# Fitting a minibinder to the loops of a cytochrome c

An arginine on a helix of the target, a cytochrome c from Burkholderiales, put a positive charge beside a binding site built largely from loops rich in proline, glycine and aliphatic residues. The binder was a 73-residue minibinder. Every binding outcome here was computed from predicted structures, and nothing was measured.

Target sequence: MTRPDPSLRQTLAGLLLPLLAAGFCPAAQAAEDTQTQRGRELFTAKAAPPCATCHTLAAAGSSGEIGPVLDELKPDAARVRRVLQSGLGVMPSYAGKLDAADIEALAQFVSRSAGAVKP

Starting binder: DAMLEELFKEFMAELEAMGDFKLPDYAMPEFVRKVREKVGPEADSPAGRKRVKKAYAKEMREYQKRLFLSNNQ

Here is the predicted structure of the unmutated complex.
């Protein structure tokens, strides 16, 4: 009489498969929240004009030359929000173009990406 | 070029004196015209436009940076 143990084989296969998935760090990638993804989207393409056209921010891969380099400026979220709402000098206001949630998403993305201290 | 720095400062002072910061993101043609008035048509040559464009971008970045830092009241 053979002594097959199919539950042992399934147990080993089941353990290896979950451990492989857990050992690969996709969970660190899944830690990005939707607000950060929206802020990146707005920065690179969806805002009108896109922020990337004028600003350099390494995390966004942008190289705009007309506005301050955000990696050097390191603006906090409160300052980014204020400038987006009111404009500053030659930078236009986005208050009539972006809603408050979008402005906040941009503010958080820029401040975190440039290395500012969170508000 | 020190001359371009001075012309940029005059250009921005004129914009500020008007009391209206219109969208100058691509106002480079207006700055190029100001440079041409001072130094003549060499500013419109391909090499001249390239030099003026680079100076404009650099000076505008510095101007906006100074505004941001001074607005920390």
């Amino acid at each position: 009489m053979t002594r097959p143990d199919p539950s042992l084989r399934q147990t080993l296969a089941g353990l290896l498969l979950p451990l492989l998935a857990a050992g690969f760090c996709p969970a660190a990638q899944a830690a990005e929240d939707t607000q950060t993804q929206r802020g990146r989207e707005l920065f690179t393409a969806k805002a009108a004009p896109p922020c990337a056209t004028c600003h350099t921010l390494a995390a966004a891969g942008s190289s705009g030359e007309i506005g301050p380099v955000l990696d050097e400026l390191k603006p906090d979220a409160a300052r980014v929000r204020r400038v987006l709402q009111s404009g500053l000098g030659v930078m236009p206001s986005y208050a009539g173009k972006l809603d408050a949630a979008d402005i906040e998403a941009l503010a958080q993305f820029v401040s975190r990406s440039a290395g500012a201290v969170k508000p | 070029d020190a001359m371009l720095e001075e012309l940029f400062k005059e250009f921005m002072a004129e914009l500020e004196a008007m009391g209206d910061f219109k969208l100058p993101d691509y106002a480079m043609p207006e700055f190029v015209r100001k440079v041409r008035e001072k130094v003549g048509p060499e500013a419109d040559s391909p090499a001249g436009r390239k030099r003026v464009k680079k100076a404009y971008a650099k000076e505008m970045r510095e101007y906006q940076k100074r505004l941001f830092l001074s607005n920390n009241q």

That arginine, target Arg79, met the binder's C-terminal end. Binder helix 3 ran across the target's Glu65 to Pro68 loop toward Leu88, while the binder loop preceding helix 2 lay against target Gly89 and Pro92. Each variant was made from the baseline, the best design up to that point.

## 1. Lys65Ala + Phe68Val

The Lys65Ala + Phe68Val variant was predicted to bind far less tightly than the baseline. In helix 3, Lys65 had only grazed the target, whereas Phe68 had nestled among target Leu73, Pro75, Arg79 and Leu88. No reliable pose emerged. Losing the ring seemed the likelier cause, though the mutations were not separated.

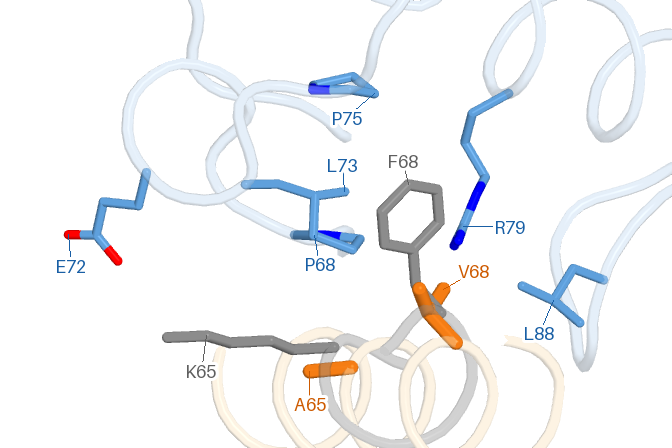
Lys65Ala and Phe68Val, with old side chains gray, new ones orange and target residues, including Pro68, Leu73, Arg79 and Leu88, blue. Throughout, dashed lines are the polar contacts of just the one model drawn; the text counts only contacts that most of the models share.

## 2. Phe68Tyr

With Phe68Tyr, predicted binding ended up about where it had been, and the baseline stayed. Tyrosine lost target Pro75 but kept Leu73, Arg79 and Leu88, along with the backbone hydrogen bond to Arg79. The patch apparently accepted either ring and gained nothing from a hydroxyl.

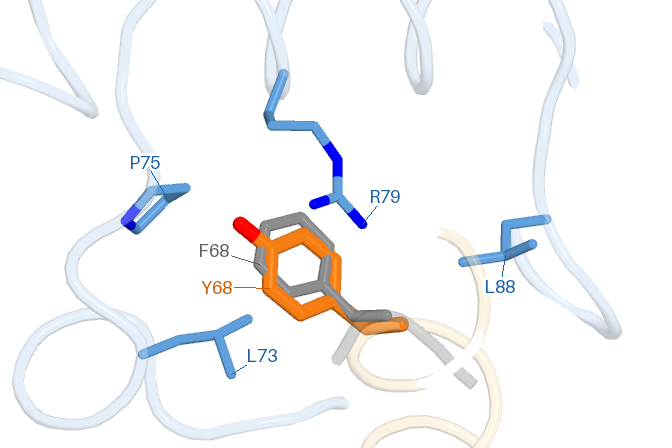
Phe68Tyr beside target Leu73, Pro75, Arg79 and Leu88.

## 3. Ala57Gly + Phe68Pro

Ala57Gly + Phe68Pro gave a binder expected to be far looser than the baseline. Ala57 had rested on target Glu65 and Phe68 in its hydrophobic patch, but the variant could not be placed with confidence. Both replacements offer less packing surface and tend to destabilize helices, so either could have been responsible.

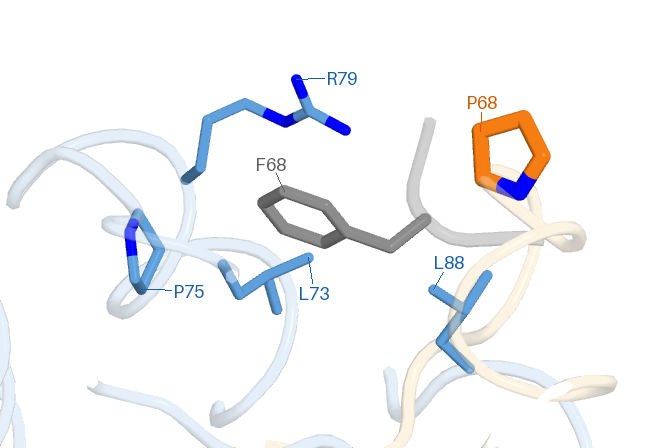
Phe68Pro laid onto the earlier pose, with target Leu73, Pro75, Arg79 and Leu88.

## 4. Phe21Tyr + Tyr26Glu

Relative to the baseline, Phe21Tyr + Tyr26Glu made a better predicted binder, and both mutations were carried forward. In the binder loop, Phe21 had touched target Gly89, and tyrosine reached Val90 as well. Position 26, in helix 2, had no persistent contact before or after. The added packing was a plausible explanation, though Glu26 could have helped indirectly.

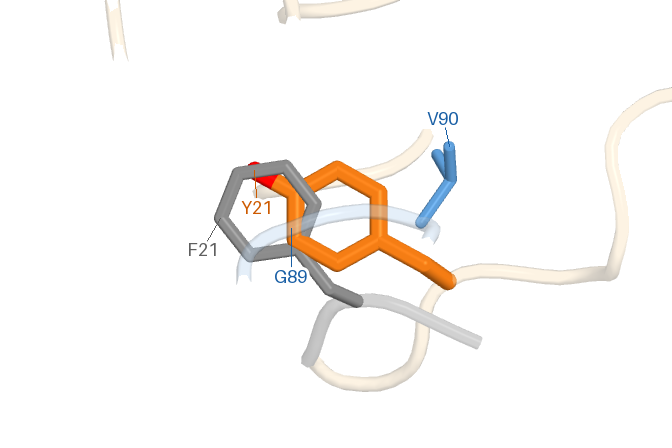
Phe21Tyr beside target Gly89 and Val90.

## 5. Val32Leu + Ala57Val

The Val32Leu + Ala57Val variant was modelled as binding less tightly. Val57 packed against target Glu65 and Ile66, which alanine only brushed in this baseline, while position 32 in helix 2 stayed off the interface. Elsewhere, binder Tyr21 moved from target Gly89 to Pro92, binder Leu23 lost Pro92, and binder Pro24 lost Ile66. That rearrangement may have outweighed the local gain.

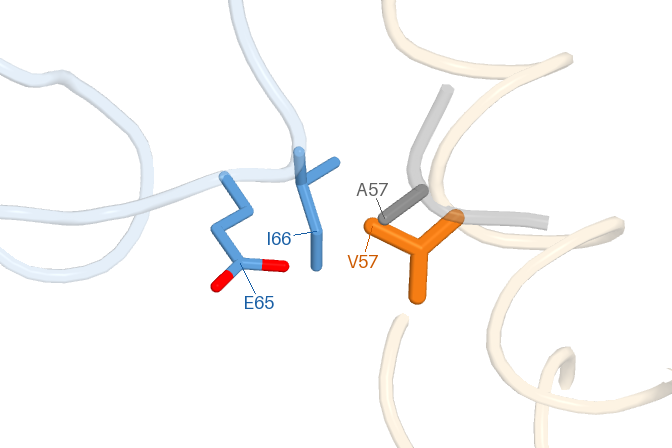
Ala57Val beside target Glu65 and Ile66.

## 6. Asn71Trp + Asn72Asp

As for Asn71Trp + Asn72Asp, predicted binding ended up worse. In the binder's tail, tryptophan added target Arg82 and Val83 to the existing Leu88 contact, and aspartate replaced a hydrogen bond to Arg79 with a salt bridge. Binder Phe11, Leu15 and Met18 gained contacts too. However, Tyr21, Leu23 and Pro24 lost target Gly89, Pro92 and Ile66 respectively, which perhaps cost more.

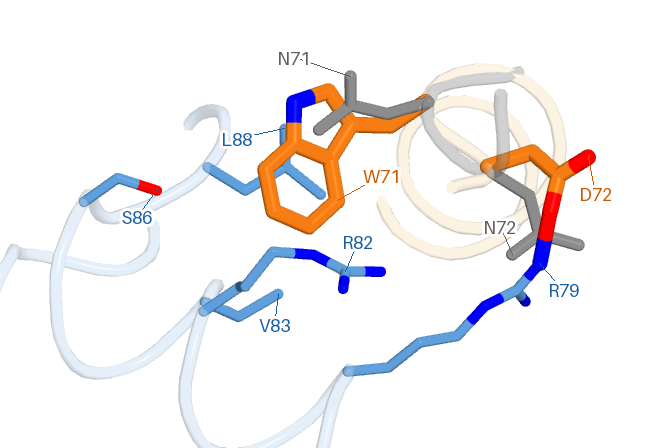
Asn71Trp and Asn72Asp with target Arg79, Arg82, Val83 and Leu88.

## 7. Leu23Tyr + Tyr56Leu

Leu23Tyr + Tyr56Leu was computed to be looser than the baseline. Loop residue Leu23 had leaned on target Pro92, but tyrosine found no stable partner, and position 56 in helix 3 had none either way. Target Ile66 traded binder Pro24 for Phe11 and Leu15, and binder Tyr21 shifted from target Gly89 to Pro49. The bulkier ring may have displaced the loop.

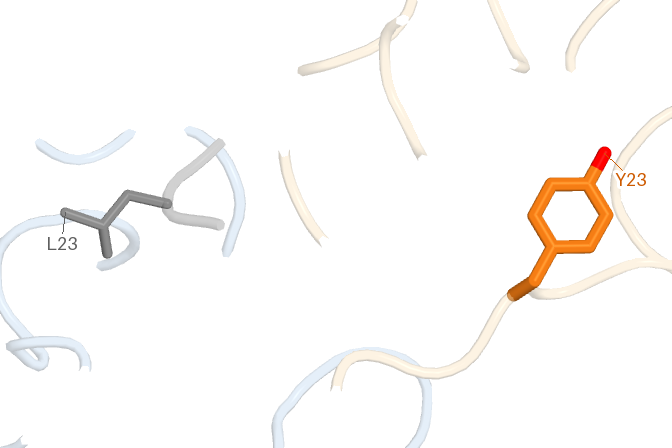
Leu23Tyr, with the old binder laid onto the new pose and no target residue near enough to draw.

## 8. Arg61Met

Compared with the baseline, Arg61Met made a poorer predicted binder. From helix 3, arginine had hydrogen-bonded to the backbone of target Glu65 and shared a main-chain hydrogen bond with Ile66. Methionine lay against target Glu65, Gly67 and Val69 but made neither bond, and the binder's loop contacts shifted again. Greasy packing apparently could not replace polar bonds to an exposed backbone.

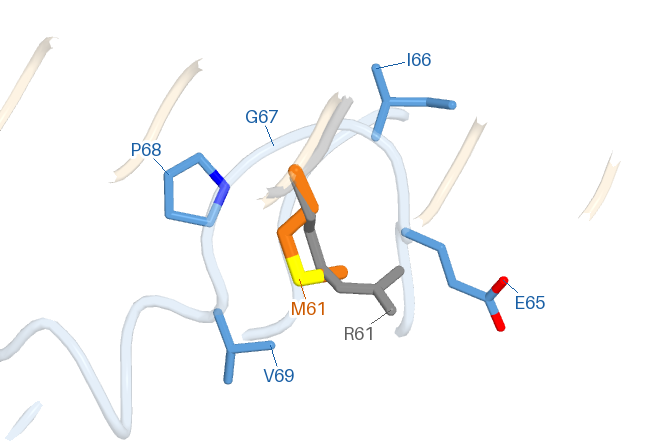
Arg61Met along target Glu65 to Val69.

## 9. Leu15Val + Ala57Val

The Leu15Val + Ala57Val variant was predicted to bind far more tightly and became the baseline. Val57 again turned glancing contact with target Glu65 and Ile66 into packing, this time without losses elsewhere. Position 15, in helix 1, had no steady contact in either form. Since Ala57Val had also appeared in the weaker variant 5, the accompanying mutation evidently mattered, perhaps through how the binder's helices fitted together.

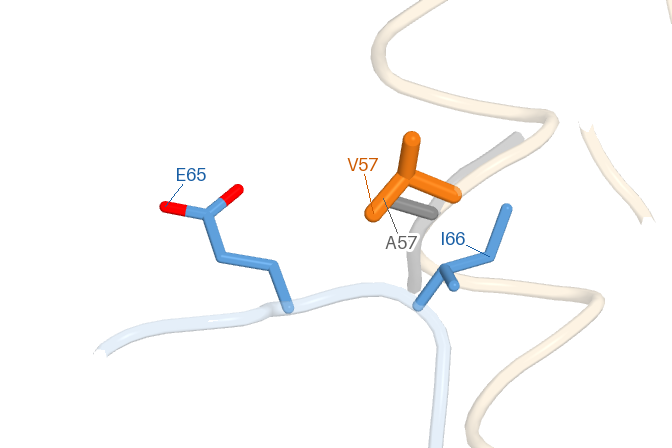
Ala57Val with target Glu65 and Ile66.

## 10. Met18Arg + Tyr21Phe

With Met18Arg + Tyr21Phe, modelled binding ended up far worse. Arg18 gave a previously uninvolved helix 1 position a hydrogen bond to the backbone of target Thr53. Phe21 kept target Val90 but exchanged Gly89 for Pro49, Cys54 and Pro92. Binder Leu23 slid from Pro92 to Val90, and binder Pro24 lost both Ile66 and Val90, plausibly the expensive loss.

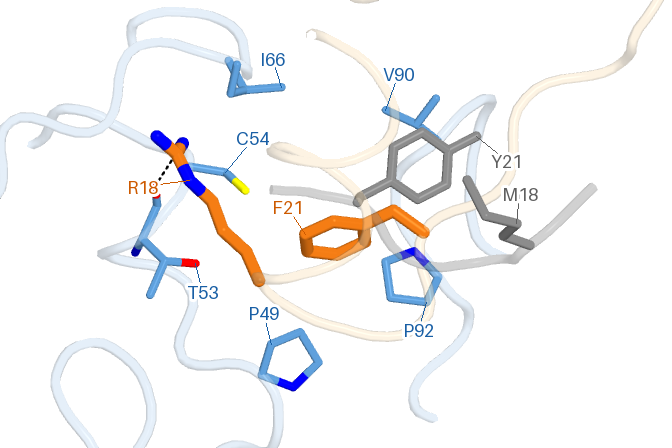
Met18Arg and Tyr21Phe, with the old binder laid onto the new pose, near target Pro49, Thr53, Cys54, Val90 and Pro92.

## 11. Pro24Ile

Pro24Ile left the binder far looser in the prediction. Proline, at the start of helix 2, had bridged target Ile66 and Val90, and isoleucine yielded no trustworthy pose. Hydrophobicity alone seemed insufficient, so the compact ring or its backbone constraint probably mattered.

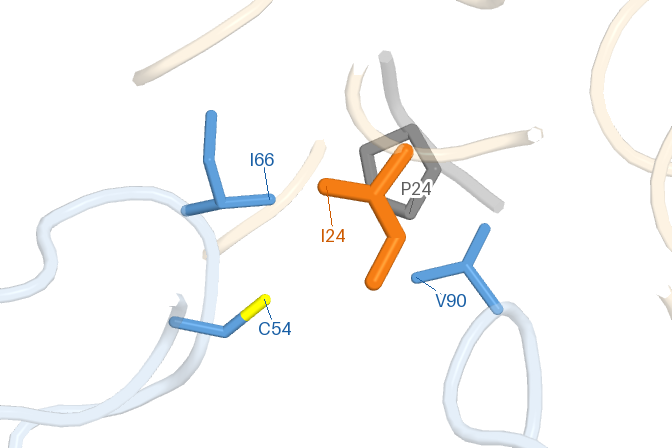
Pro24Ile with target Cys54, Ile66 and Val90.

## 12. Leu23Pro + Val57Ala

Relative to the baseline, Leu23Pro + Val57Ala made a poorer predicted binder. Proline gave up leucine's contact with target Pro92, and alanine scarcely reached target Glu65 and Ile66. Both removed packing, so the blame could not be assigned to one.

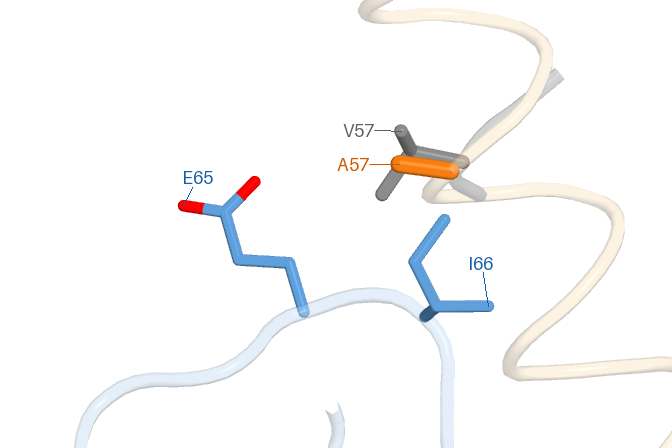
Val57Ala beside target Glu65 and Ile66.

## 13. Tyr21Leu + Glu26Ile

The Tyr21Leu + Glu26Ile variant was computed to bind far less tightly. Leu21 still touched target Gly89 and Val90, and position 26 still lacked a lasting partner, so the contacts did not explain the drop.

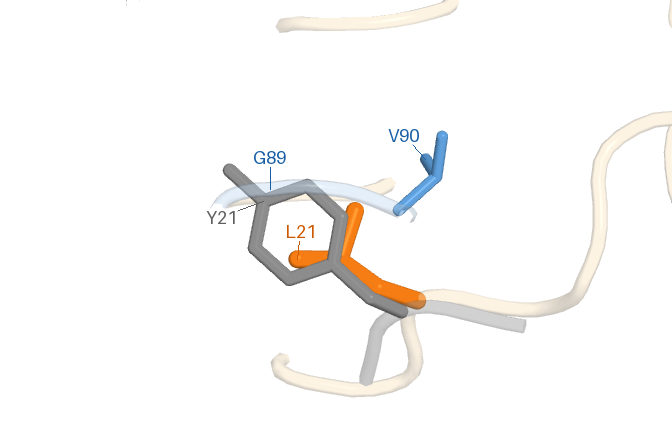
Tyr21Leu beside target Gly89 and Val90.

## 14. Gln64Asn + Phe68Asp

As for Gln64Asn + Phe68Asp, predicted binding ended up far worse, with no dependable pose. From helix 3, Gln64 had lain against target Pro68, Gly89 and Val90 and hydrogen-bonded to the Leu88 and Val90 backbone. Asparagine, one methylene shorter, might not span that gap, while Asp68 offered a charge to a largely hydrophobic patch.

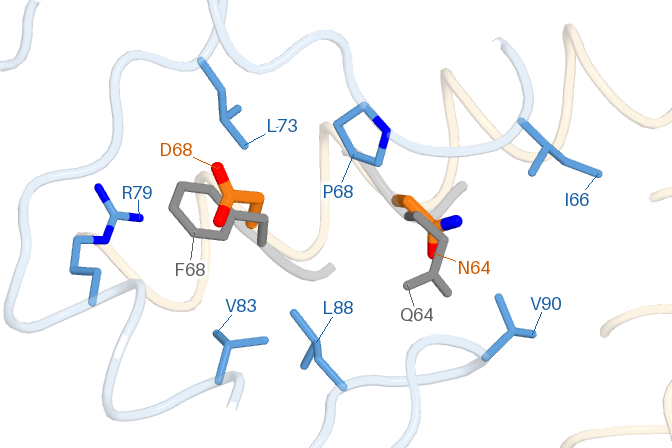
Gln64Asn and Phe68Asp laid onto the earlier pose, with target Pro68, Leu73, Arg79, Leu88 and Val90.

## 15. Ala27Leu

Ala27Leu gave a binder expected to be tighter, and it became the baseline. Alanine in helix 2 had made no consistent contact, whereas leucine just reached target Val90. So light a touch hardly explained the gain, and leucine may also have steadied the binder near Pro24.

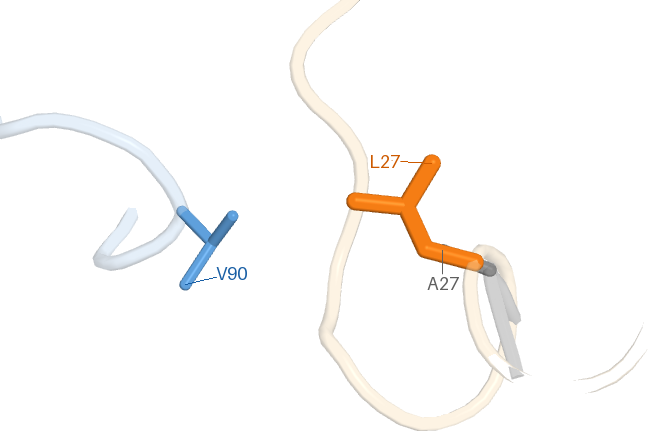
Ala27Leu beside target Val90.

## 16. Gln64Ile + Asn72Asp

Against the baseline, Gln64Ile + Asn72Asp made a far poorer predicted binder, with no convincing pose. Isoleucine's side chain could not reproduce glutamine's hydrogen bonds to target Leu88 and Val90. Asn72 had only skimmed target Arg79, making position 64 the stronger suspect.

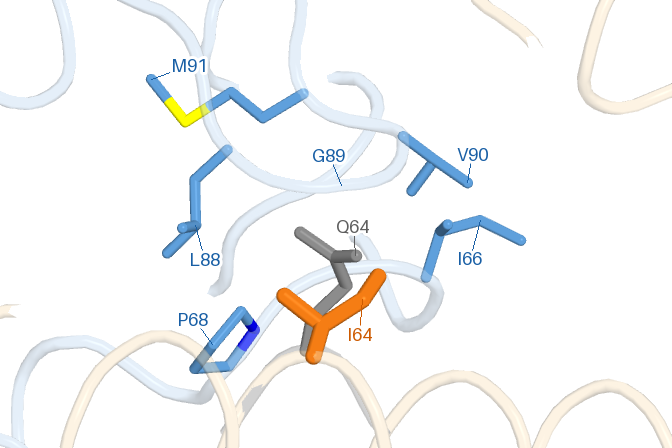
Gln64Ile with target Pro68, Leu88, Gly89 and Val90.

## 17. Arg61Val + Phe68Asp

The Arg61Val + Phe68Asp variant was predicted to bind far less tightly, and its placement was uncertain. It removed both the arginine bonded to target Glu65 and the ring seated among target Leu73, Pro75, Val83 and Leu88. Any attraction between the aspartate and target Arg79 apparently failed to compensate.

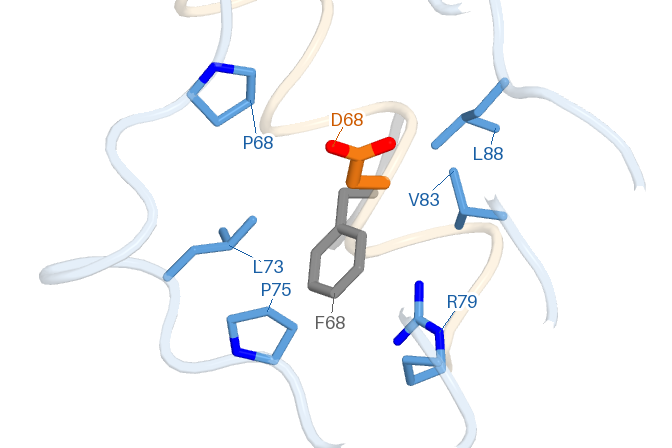
Phe68Asp laid onto the earlier pose, with target Leu73, Pro75, Arg79, Val83 and Leu88.

## What the target favored

The best design was variant 15, carrying Leu15Val + Phe21Tyr + Tyr26Glu + Ala27Leu + Ala57Val. It was predicted to bind far better than the start, with a confidently modelled interface.

Final binder: DAMLEELFKEFMAEVEAMGDYKLPDELMPEFVRKVREKVGPEADSPAGRKRVKKAYVKEMREYQKRLFLSNNQ

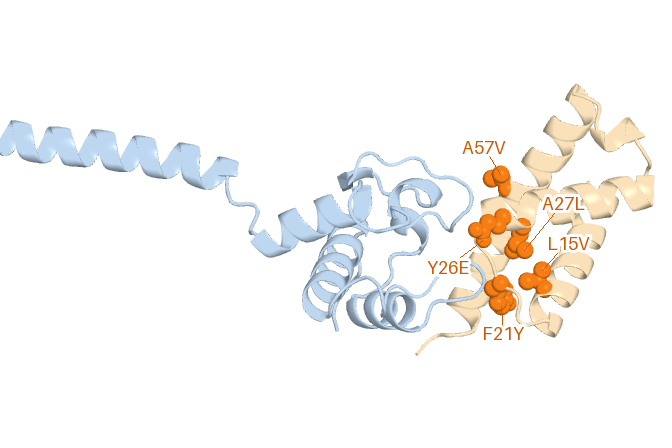
The final complex, with the target pale blue, the binder pale orange and side chains differing from the start as orange spheres.

The predictions favored long polar side chains on helix 3 that reached the target's loop backbone: Arg61 for target Glu65 and probably Gln64 for target Leu88 and Val90. Around them, the best design placed Val57 and Met60 on target Ile66, and Leu67 on target Leu88. An aromatic ring at binder position 68, either phenylalanine or tyrosine, suited the patch beside target Arg79.

At the other contact region, the predictions favored Pro24 across target Ile66 and Val90, with Leu27 nearby. Tyr21 on target Gly89 and Val90 and Leu23 on target Pro92 also looked preferable, although, like Val57 and Gln64, they were changed only in pairs.

The predictions argued against small or charged residues at binder position 68, helix breakers in helix 3, hydrophobic replacements at 61 or 64, and extra contacts gained at the price of unseating binder residues 21 to 24.